A minibinder for glycine cleavage system protein H

The target is glycine cleavage system protein H from a Gammaproteobacteria bacterium.

Target sequence: MPDRHSWLPSDRVYDSESYLWVKSEPDTEYLQVGIGSPAVESLGELAYLTLAEPGSQVVRGQSVGSMEAAKMTGDIVSPVSGTIVNRNESALENPRMVSTDPYGAGWLLAIEPLSWTTESSQLHDSDSLFELLPVDLRGQHNDA

Starting binder sequence: SKEARRRALLFSNFAKKQFGKDKEGEEFFKEADEKFENGMSPEEYEEEISKFTKRKGRELRARQ

This is the structural model for those sequences.
Amino acid sequence: MPDRHSWLPSDRVYDSESYLWVKSEPDTEYLQVGIGSPAVESLGELAYLTLAEPGSQVVRGQSVGSMEAAKMTGDIVSPVSGTIVNRNESALENPRMVSTDPYGAGWLLAIEPLSWTTESSQLHDSDSLFELLPVDLRGQHNDA
Amino acid sequence: SKEARRRALLFSNFAKKQFGKDKEGEEFFKEADEKFENGMSPEEYEEEISKFTKRKGRELRARQ
């Protein structure tokens, strides 16, 4: 099993600026959004999380929440435009779950997209994101 | 160590995306990178960046 596929699963796409992931929900038009492993590793364990409320209209590049973590604080910058239709209330109550299961139970938002056809072309599959990393970072998962 | 250097570079790369785009961030990261190139340890580099990002985050929240 390639280590990079556990680090960057191939079943979703990624924003290269934020390392947030976007995954289409089956049987809906909604997109699920969460934090990818490169961002989780950089932040450290999350202690505090805020997220914009369901019903909010957001634009790609807009802050939709904030994080306080062991190594850093940061904004959650939406990788897609649309309407927030749900947010992960369990993650708000227990932000640590975002750090321990970022690709599963640690999801953040569900968004009904406004411009997905256009915006999806600006996101990367796992292999493409991996190739954008600096060479030193790409060696990280094979370090002895 | 090699692991410490790679961890610091991943952290710096992400921190620059979050905080490196305004004038203050550009100046901070230029100076921090020069120190790192001139022998600052990976641990010190990471710590300097961590302090900056946490201060900037507090400032942004206070403006809300």

All structures, and all gains, losses and neutral effects described here, are computed rather than measured.

The starting binder is our first reference, and the first mutant carries Glu46Met. Glu46, on binder helix 3, forms a salt bridge with target Lys71. No effect on affinity is expected, and the reference stays. Methionine finds no steady partner, which suggests that this salt bridge is dispensable.

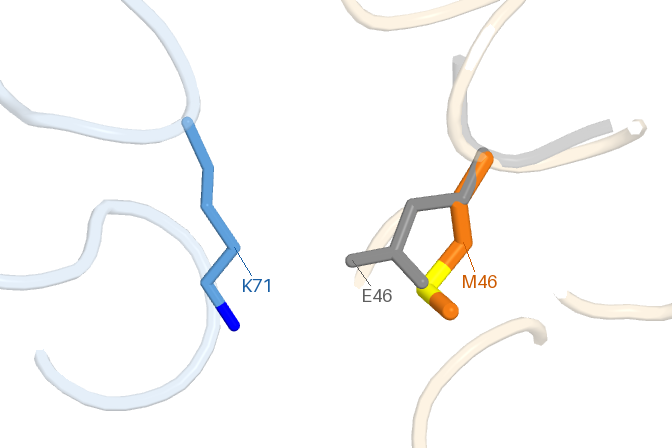
Glu46Met beside target Lys71, with the old side chain gray, the new one orange and the target blue. The close-ups each come from a single predicted structure, whose polar contacts are dashed; the text follows the consensus of the predictions, so the two can differ.

Next come Glu3Lys, Phe11Val, Asn13Phe and Ala15Trp, all on helix 1. Glu3 touches target Asp143, Phe11 lies against target Ser42, Lys71 and Met72, Asn13 hydrogen-bonds to target Tyr19, and Ala15 touches target Met72. The set is predicted to impair binding. The new rings at 13 and 15 gain contacts, but binder Phe14 loses target Leu43 and Met72. Trp15 now touches both and may be displacing it, although no single mutation can be blamed.

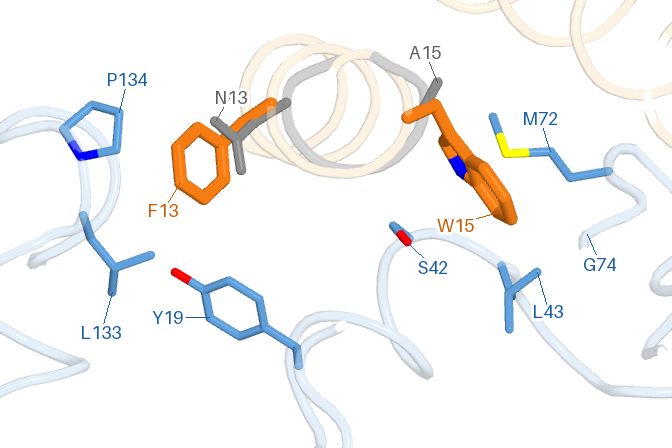
Asn13Phe and Ala15Trp among target Tyr19, Leu43, Met72 and Pro134.

Another mutant pairs Phe14Gln with Arg61Tyr. Phe14, on helix 1, nestles among target Tyr19, Ala39, Ser42, Leu43 and Met72, while Arg61, on helix 3, grazes target Glu68 and Thr73. The pair renders the modelled binder less sticky. The complex cannot be placed reliably, but a polar glutamine plausibly suits that largely hydrophobic pocket poorly.

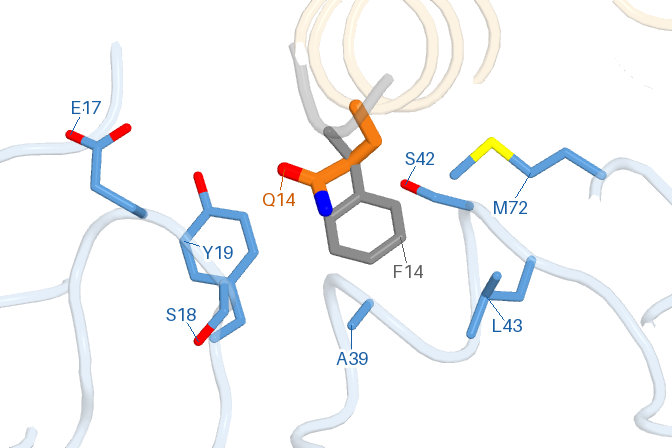
Phe14Gln with target Tyr19, Ala39, Leu43 and Met72.

Arg61Gln alone replaces the same arginine, which only brushes target Glu68 and Thr73. The predicted effect on affinity is beneficial, and this mutant becomes the reference. Gln61 rests against target Ser66 and hydrogen-bonds to the backbone of target Gly74, while binder Gln18 gains a bond to the backbone of target Glu17. The benefit could come from the new amide or from a small shift of the whole binder.

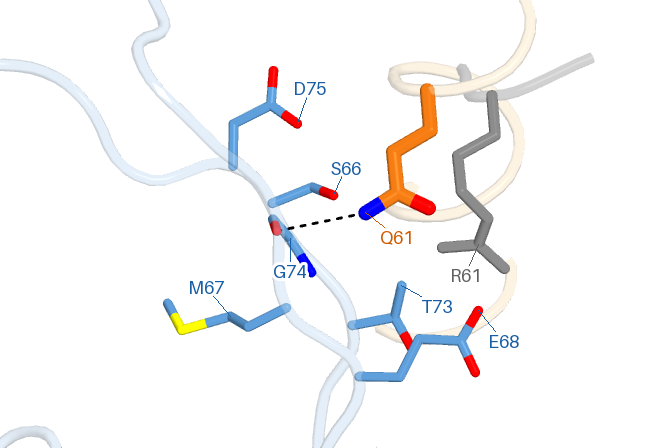
Arg61Gln near target Ser66, Glu68, Thr73 and Gly74.

Phe14Trp enlarges the ring lying among target Ser18, Tyr19, Ala39, Ser42, Leu43 and Met72. It is predicted to impair binding greatly. Tryptophan keeps these neighbors and hydrogen-bonds to the backbone of target Ser18, but binder Phe11 loses target Met72. The contacts hardly explain so large a loss; perhaps the double ring crowds the pocket.

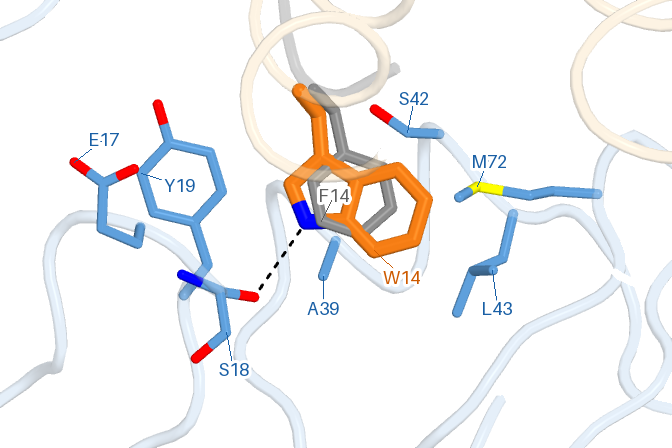
Phe14Trp with target Ser18, Tyr19, Leu43 and Met72.

Lys17Ser comes with Gln64Glu. Lys17, on helix 1, forms a salt bridge with target Glu17, bonds to the backbone of target Ser16 and leans on target Tyr19. The terminal Gln64 hydrogen-bonds to target Asp75. The pair leaves the binder far less sticky in the prediction. Ser17 retains only packing against target Glu17, and Glu64 has no stable contact. Serine is probably too short to replace lysine, and glutamate may be repelled by the aspartate.

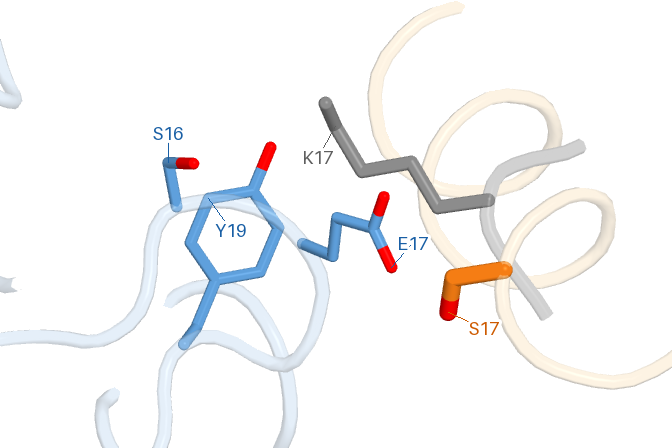
Lys17Ser beside target Ser16, Glu17 and Tyr19.

Now consider Phe11Tyr, Lys17Arg, Lys54Arg and Gln64Phe. Phe11 touches target Ser42, Lys71 and Met72, Lys17 holds target Ser16, Glu17 and Tyr19, and Gln64 bonds to target Asp75. Lys54, on helix 3, bonds to the backbone of target Ala70 and lies along target Lys71 and Met72. The computed effect on affinity is strongly detrimental. No trustworthy arrangement emerges, so contacts offer no explanation. Every replacement is larger, and crowding is one possibility.

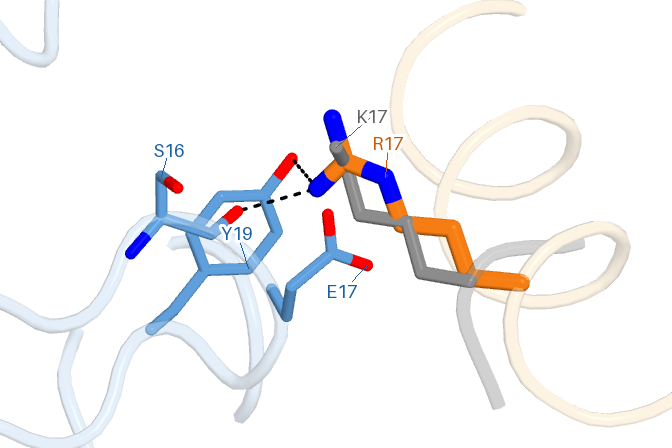
Lys17Arg beside target Ser16, Glu17 and Tyr19.

Gln64Val changes only the terminal residue that hydrogen-bonds to target Asp75. It is expected to impair binding. Valine cannot make that side-chain bond and finds no lasting contact, which probably explains the loss. A new salt bridge between binder Arg5 and target Asp136 evidently does not compensate.

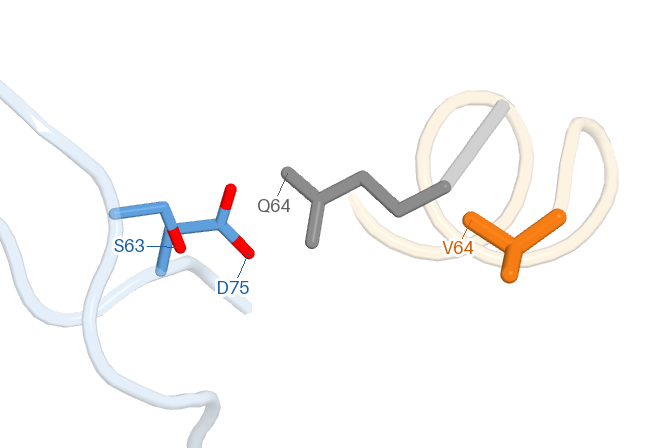
Gln64Val near target Ser63 and Asp75.

The next mutant combines Lys21Arg, Lys54Met, Leu60Arg and Gln64Tyr. Lys21, in a loop, pairs with target Glu17, Lys54 holds target Ala70 through Met72, and Leu60 (helix 3) and Gln64 both meet target Asp75. The modelled binder becomes far less sticky. Arg21 keeps the salt bridge and Arg60 adds one to target Asp75, but Tyr64 disengages, and Met54 keeps its packing without the backbone bond. The lost hydrogen bonds may matter: methionine mimics lysine's greasy stem but lacks its donor tip.

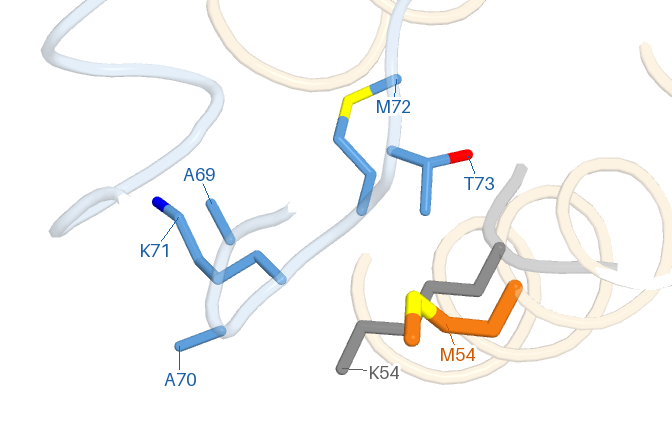
Lys54Met with target Ala70, Lys71 and Met72.

Phe11Ile, Lys17Leu, Lys21Leu and Lys54Asn arrive together. Phe11 and Lys54 both touch target Lys71 and Met72, while Lys17 and Lys21 both pair with target Glu17. The predicted effect on affinity is strongly detrimental. Both salt bridges vanish, Ile11 loses target Met72, and Asn54 scarcely reaches the target. Lost charge and lost reach probably share the blame.

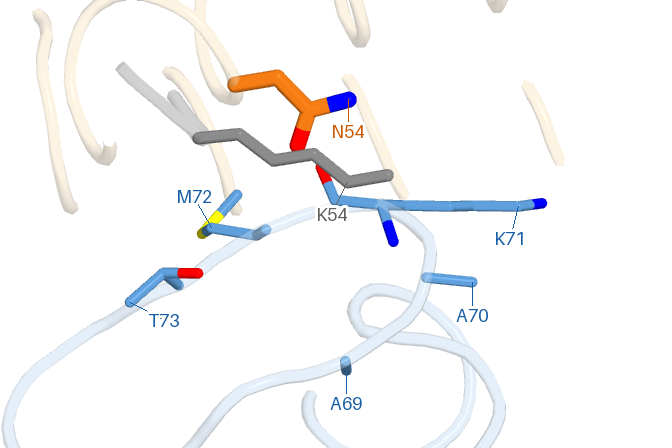
Lys54Asn with target Ala70, Lys71 and Met72.

Gly57Gln and Gln61Asn sit a turn apart on helix 3. Gly57 grazes target Thr73, and Gln61 contacts target Ser66 and Gly74. By the prediction, the pair probably makes no difference to binding, and the reference stays. Asn61 loses its hold while Gln57 settles against target Thr73 and Gly74, so the changes may cancel, or both may matter little.

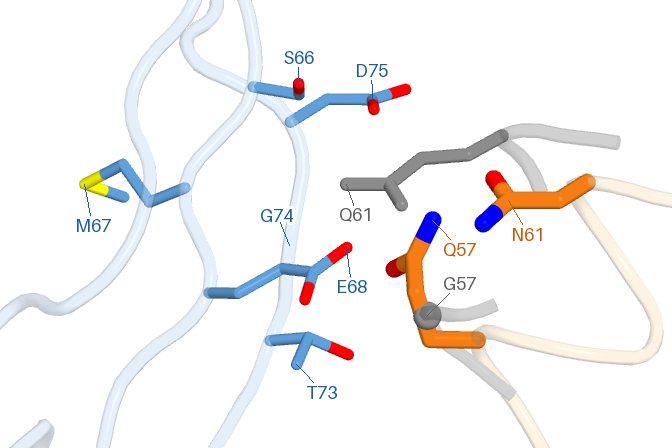
Gln61Asn and Gly57Gln near target Ser66, Thr73 and Gly74.

Phe14Leu and Gln61Ser alter the ring in the pocket and the amide touching target Ser66 and Gly74. They render the binder far less sticky in the computation. Leu14 misses target Tyr19 and Leu43, and Ser61 makes no steady contact. The effects cannot be separated, but leucine may underfill the pocket despite being hydrophobic.

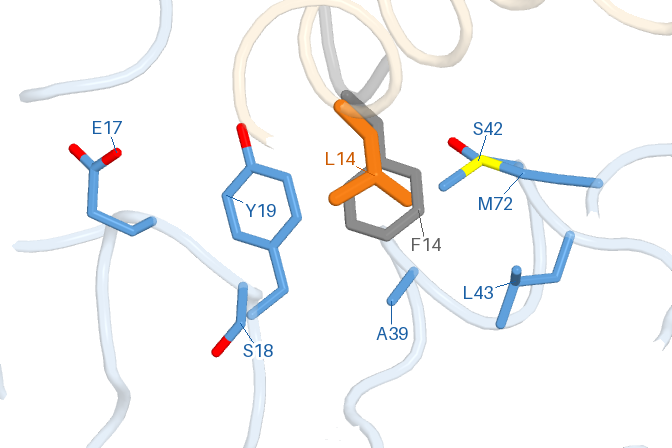
Phe14Leu with target Tyr19, Ala39, Leu43 and Met72.

Glu46Gln is paired with Lys54Thr. In this reference Glu46 only skims target Lys71, whereas Lys54 engages target Ala70, Lys71 and Met72. The expected effect on affinity is strongly detrimental. Gln46 still skims the target, but the short Thr54 loses the backbone bond and nearly all the packing. Since position 46 tolerated methionine, Lys54Thr is the likelier cause.

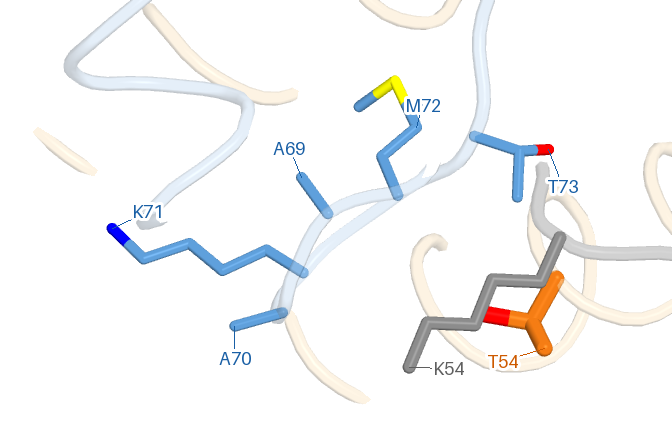
Lys54Thr with target Ala70, Lys71 and Met72.

Next are Phe14Tyr and Ser50Ala. Phe14 occupies the pocket between target Tyr19 and Met72, and Ser50, on helix 3, hydrogen-bonds to the backbone of target Lys71. The pair is predicted to improve binding, and both mutations join Gln61 in the new reference. Tyr14 keeps all of phenylalanine's neighbors, and Ala50 trades the bond for packing against target Lys71. Tyrosine preserves the ring shape and alanine favors helices, so either could contribute.

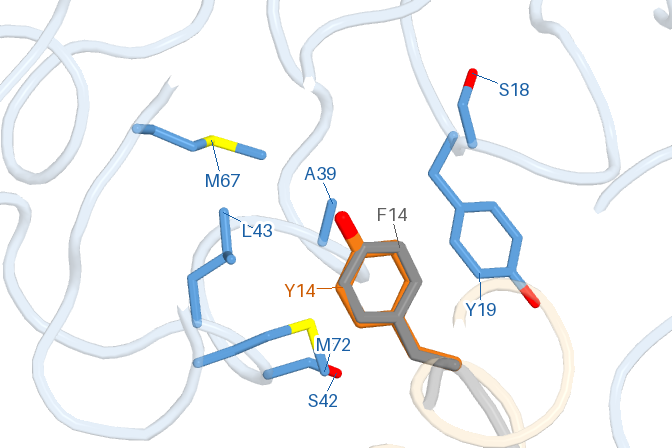
Phe14Tyr with target Tyr19, Leu43, Met67 and Met72.

Tyr14Pro and Glu46Val replace the pocket ring and a glutamate that here forms a salt bridge with target Lys71. They make the modelled binder far less sticky. There is no dependable structure to inspect, but proline removes the aromatic ring and probably distorts helix 1.

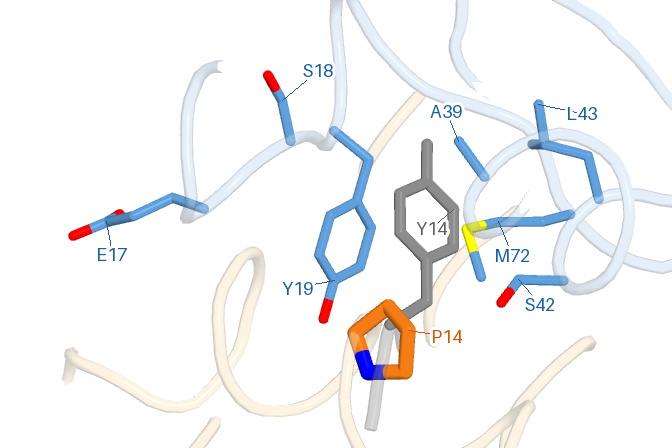
Tyr14Pro with target Tyr19, Ala39, Leu43 and Met72.

Another mutant carries Ala4Leu, Asn13His, Phe52Tyr and Gln61Arg. Ala4 (helix 1) and Phe52 (helix 3) have no stable target contact. Asn13 bonds to target Tyr19 and touches target Pro134, while Gln61 now only brushes target Ser66 and Thr73. The predicted effect on affinity is beneficial, making this the reference. His13 keeps both contacts and adds packing against target Tyr19 and Leu137. Leu4 and Tyr52 remain unengaged, and the restored Arg61 makes only glancing contacts. Histidine's polar ring is the most visible explanation, though it is not tested alone.

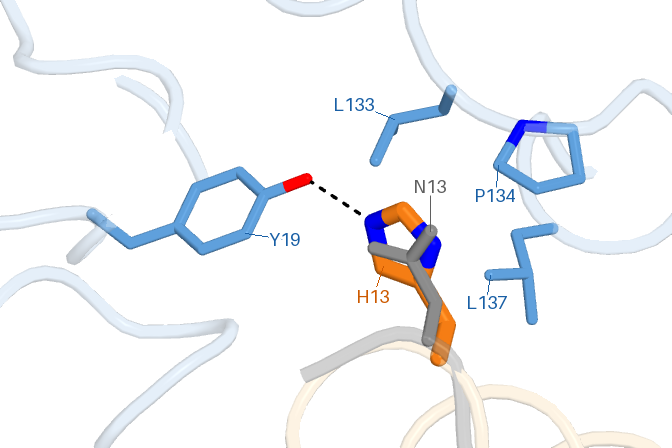
Asn13His among target Tyr19, Leu133, Pro134 and Leu137.

This is the best design overall, with a confidently modelled interface and far better predicted binding than the start. It carries Ala4Leu, Asn13His, Phe14Tyr, Ser50Ala and Phe52Tyr, with position 61 back to arginine.

Final binder sequence: SKELRRRALLFSHYAKKQFGKDKEGEEFFKEADEKFENGMSPEEYEEEIAKYTKRKGRELRARQ

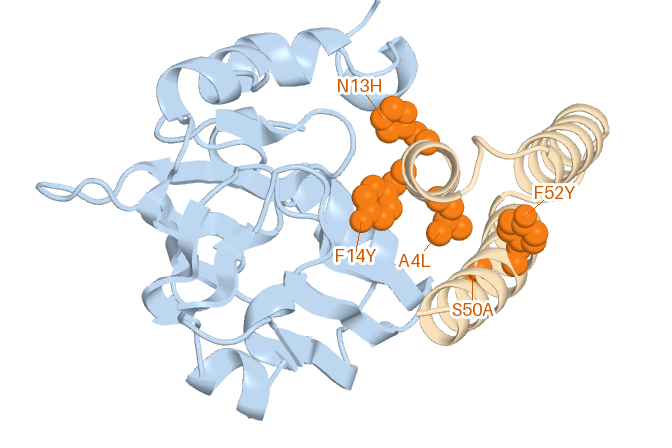
The final complex, with the target pale blue, the binder pale orange and side chains that differ from the start as orange spheres.

The predictions favor a single aromatic ring, tyrosine or phenylalanine, at binder position 14, in the pocket lined by target Tyr19, Ala39, Ser42, Leu43 and Met72. Tryptophan fares badly there, as do mutants containing leucine, glutamine or proline. Nearby, the favored binder keeps hydrophobic Leu10 and Phe11, a small Ala15, and a residue at 13 that both bonds to and packs against target Tyr19.

They also favor binder Lys17 and Lys21 facing target Glu17, and Lys54 reaching past target Lys71 and Met72 to the backbone of target Ala70. Every mutant replacing one of these lysines fares far worse, though each carries other mutations too. Binder Gln64 is worth keeping, while positions 46 and 61 appear more forgiving. The changes to avoid are those that crowd or underfill the pocket, or that give up the reach and polar tips of those lysines.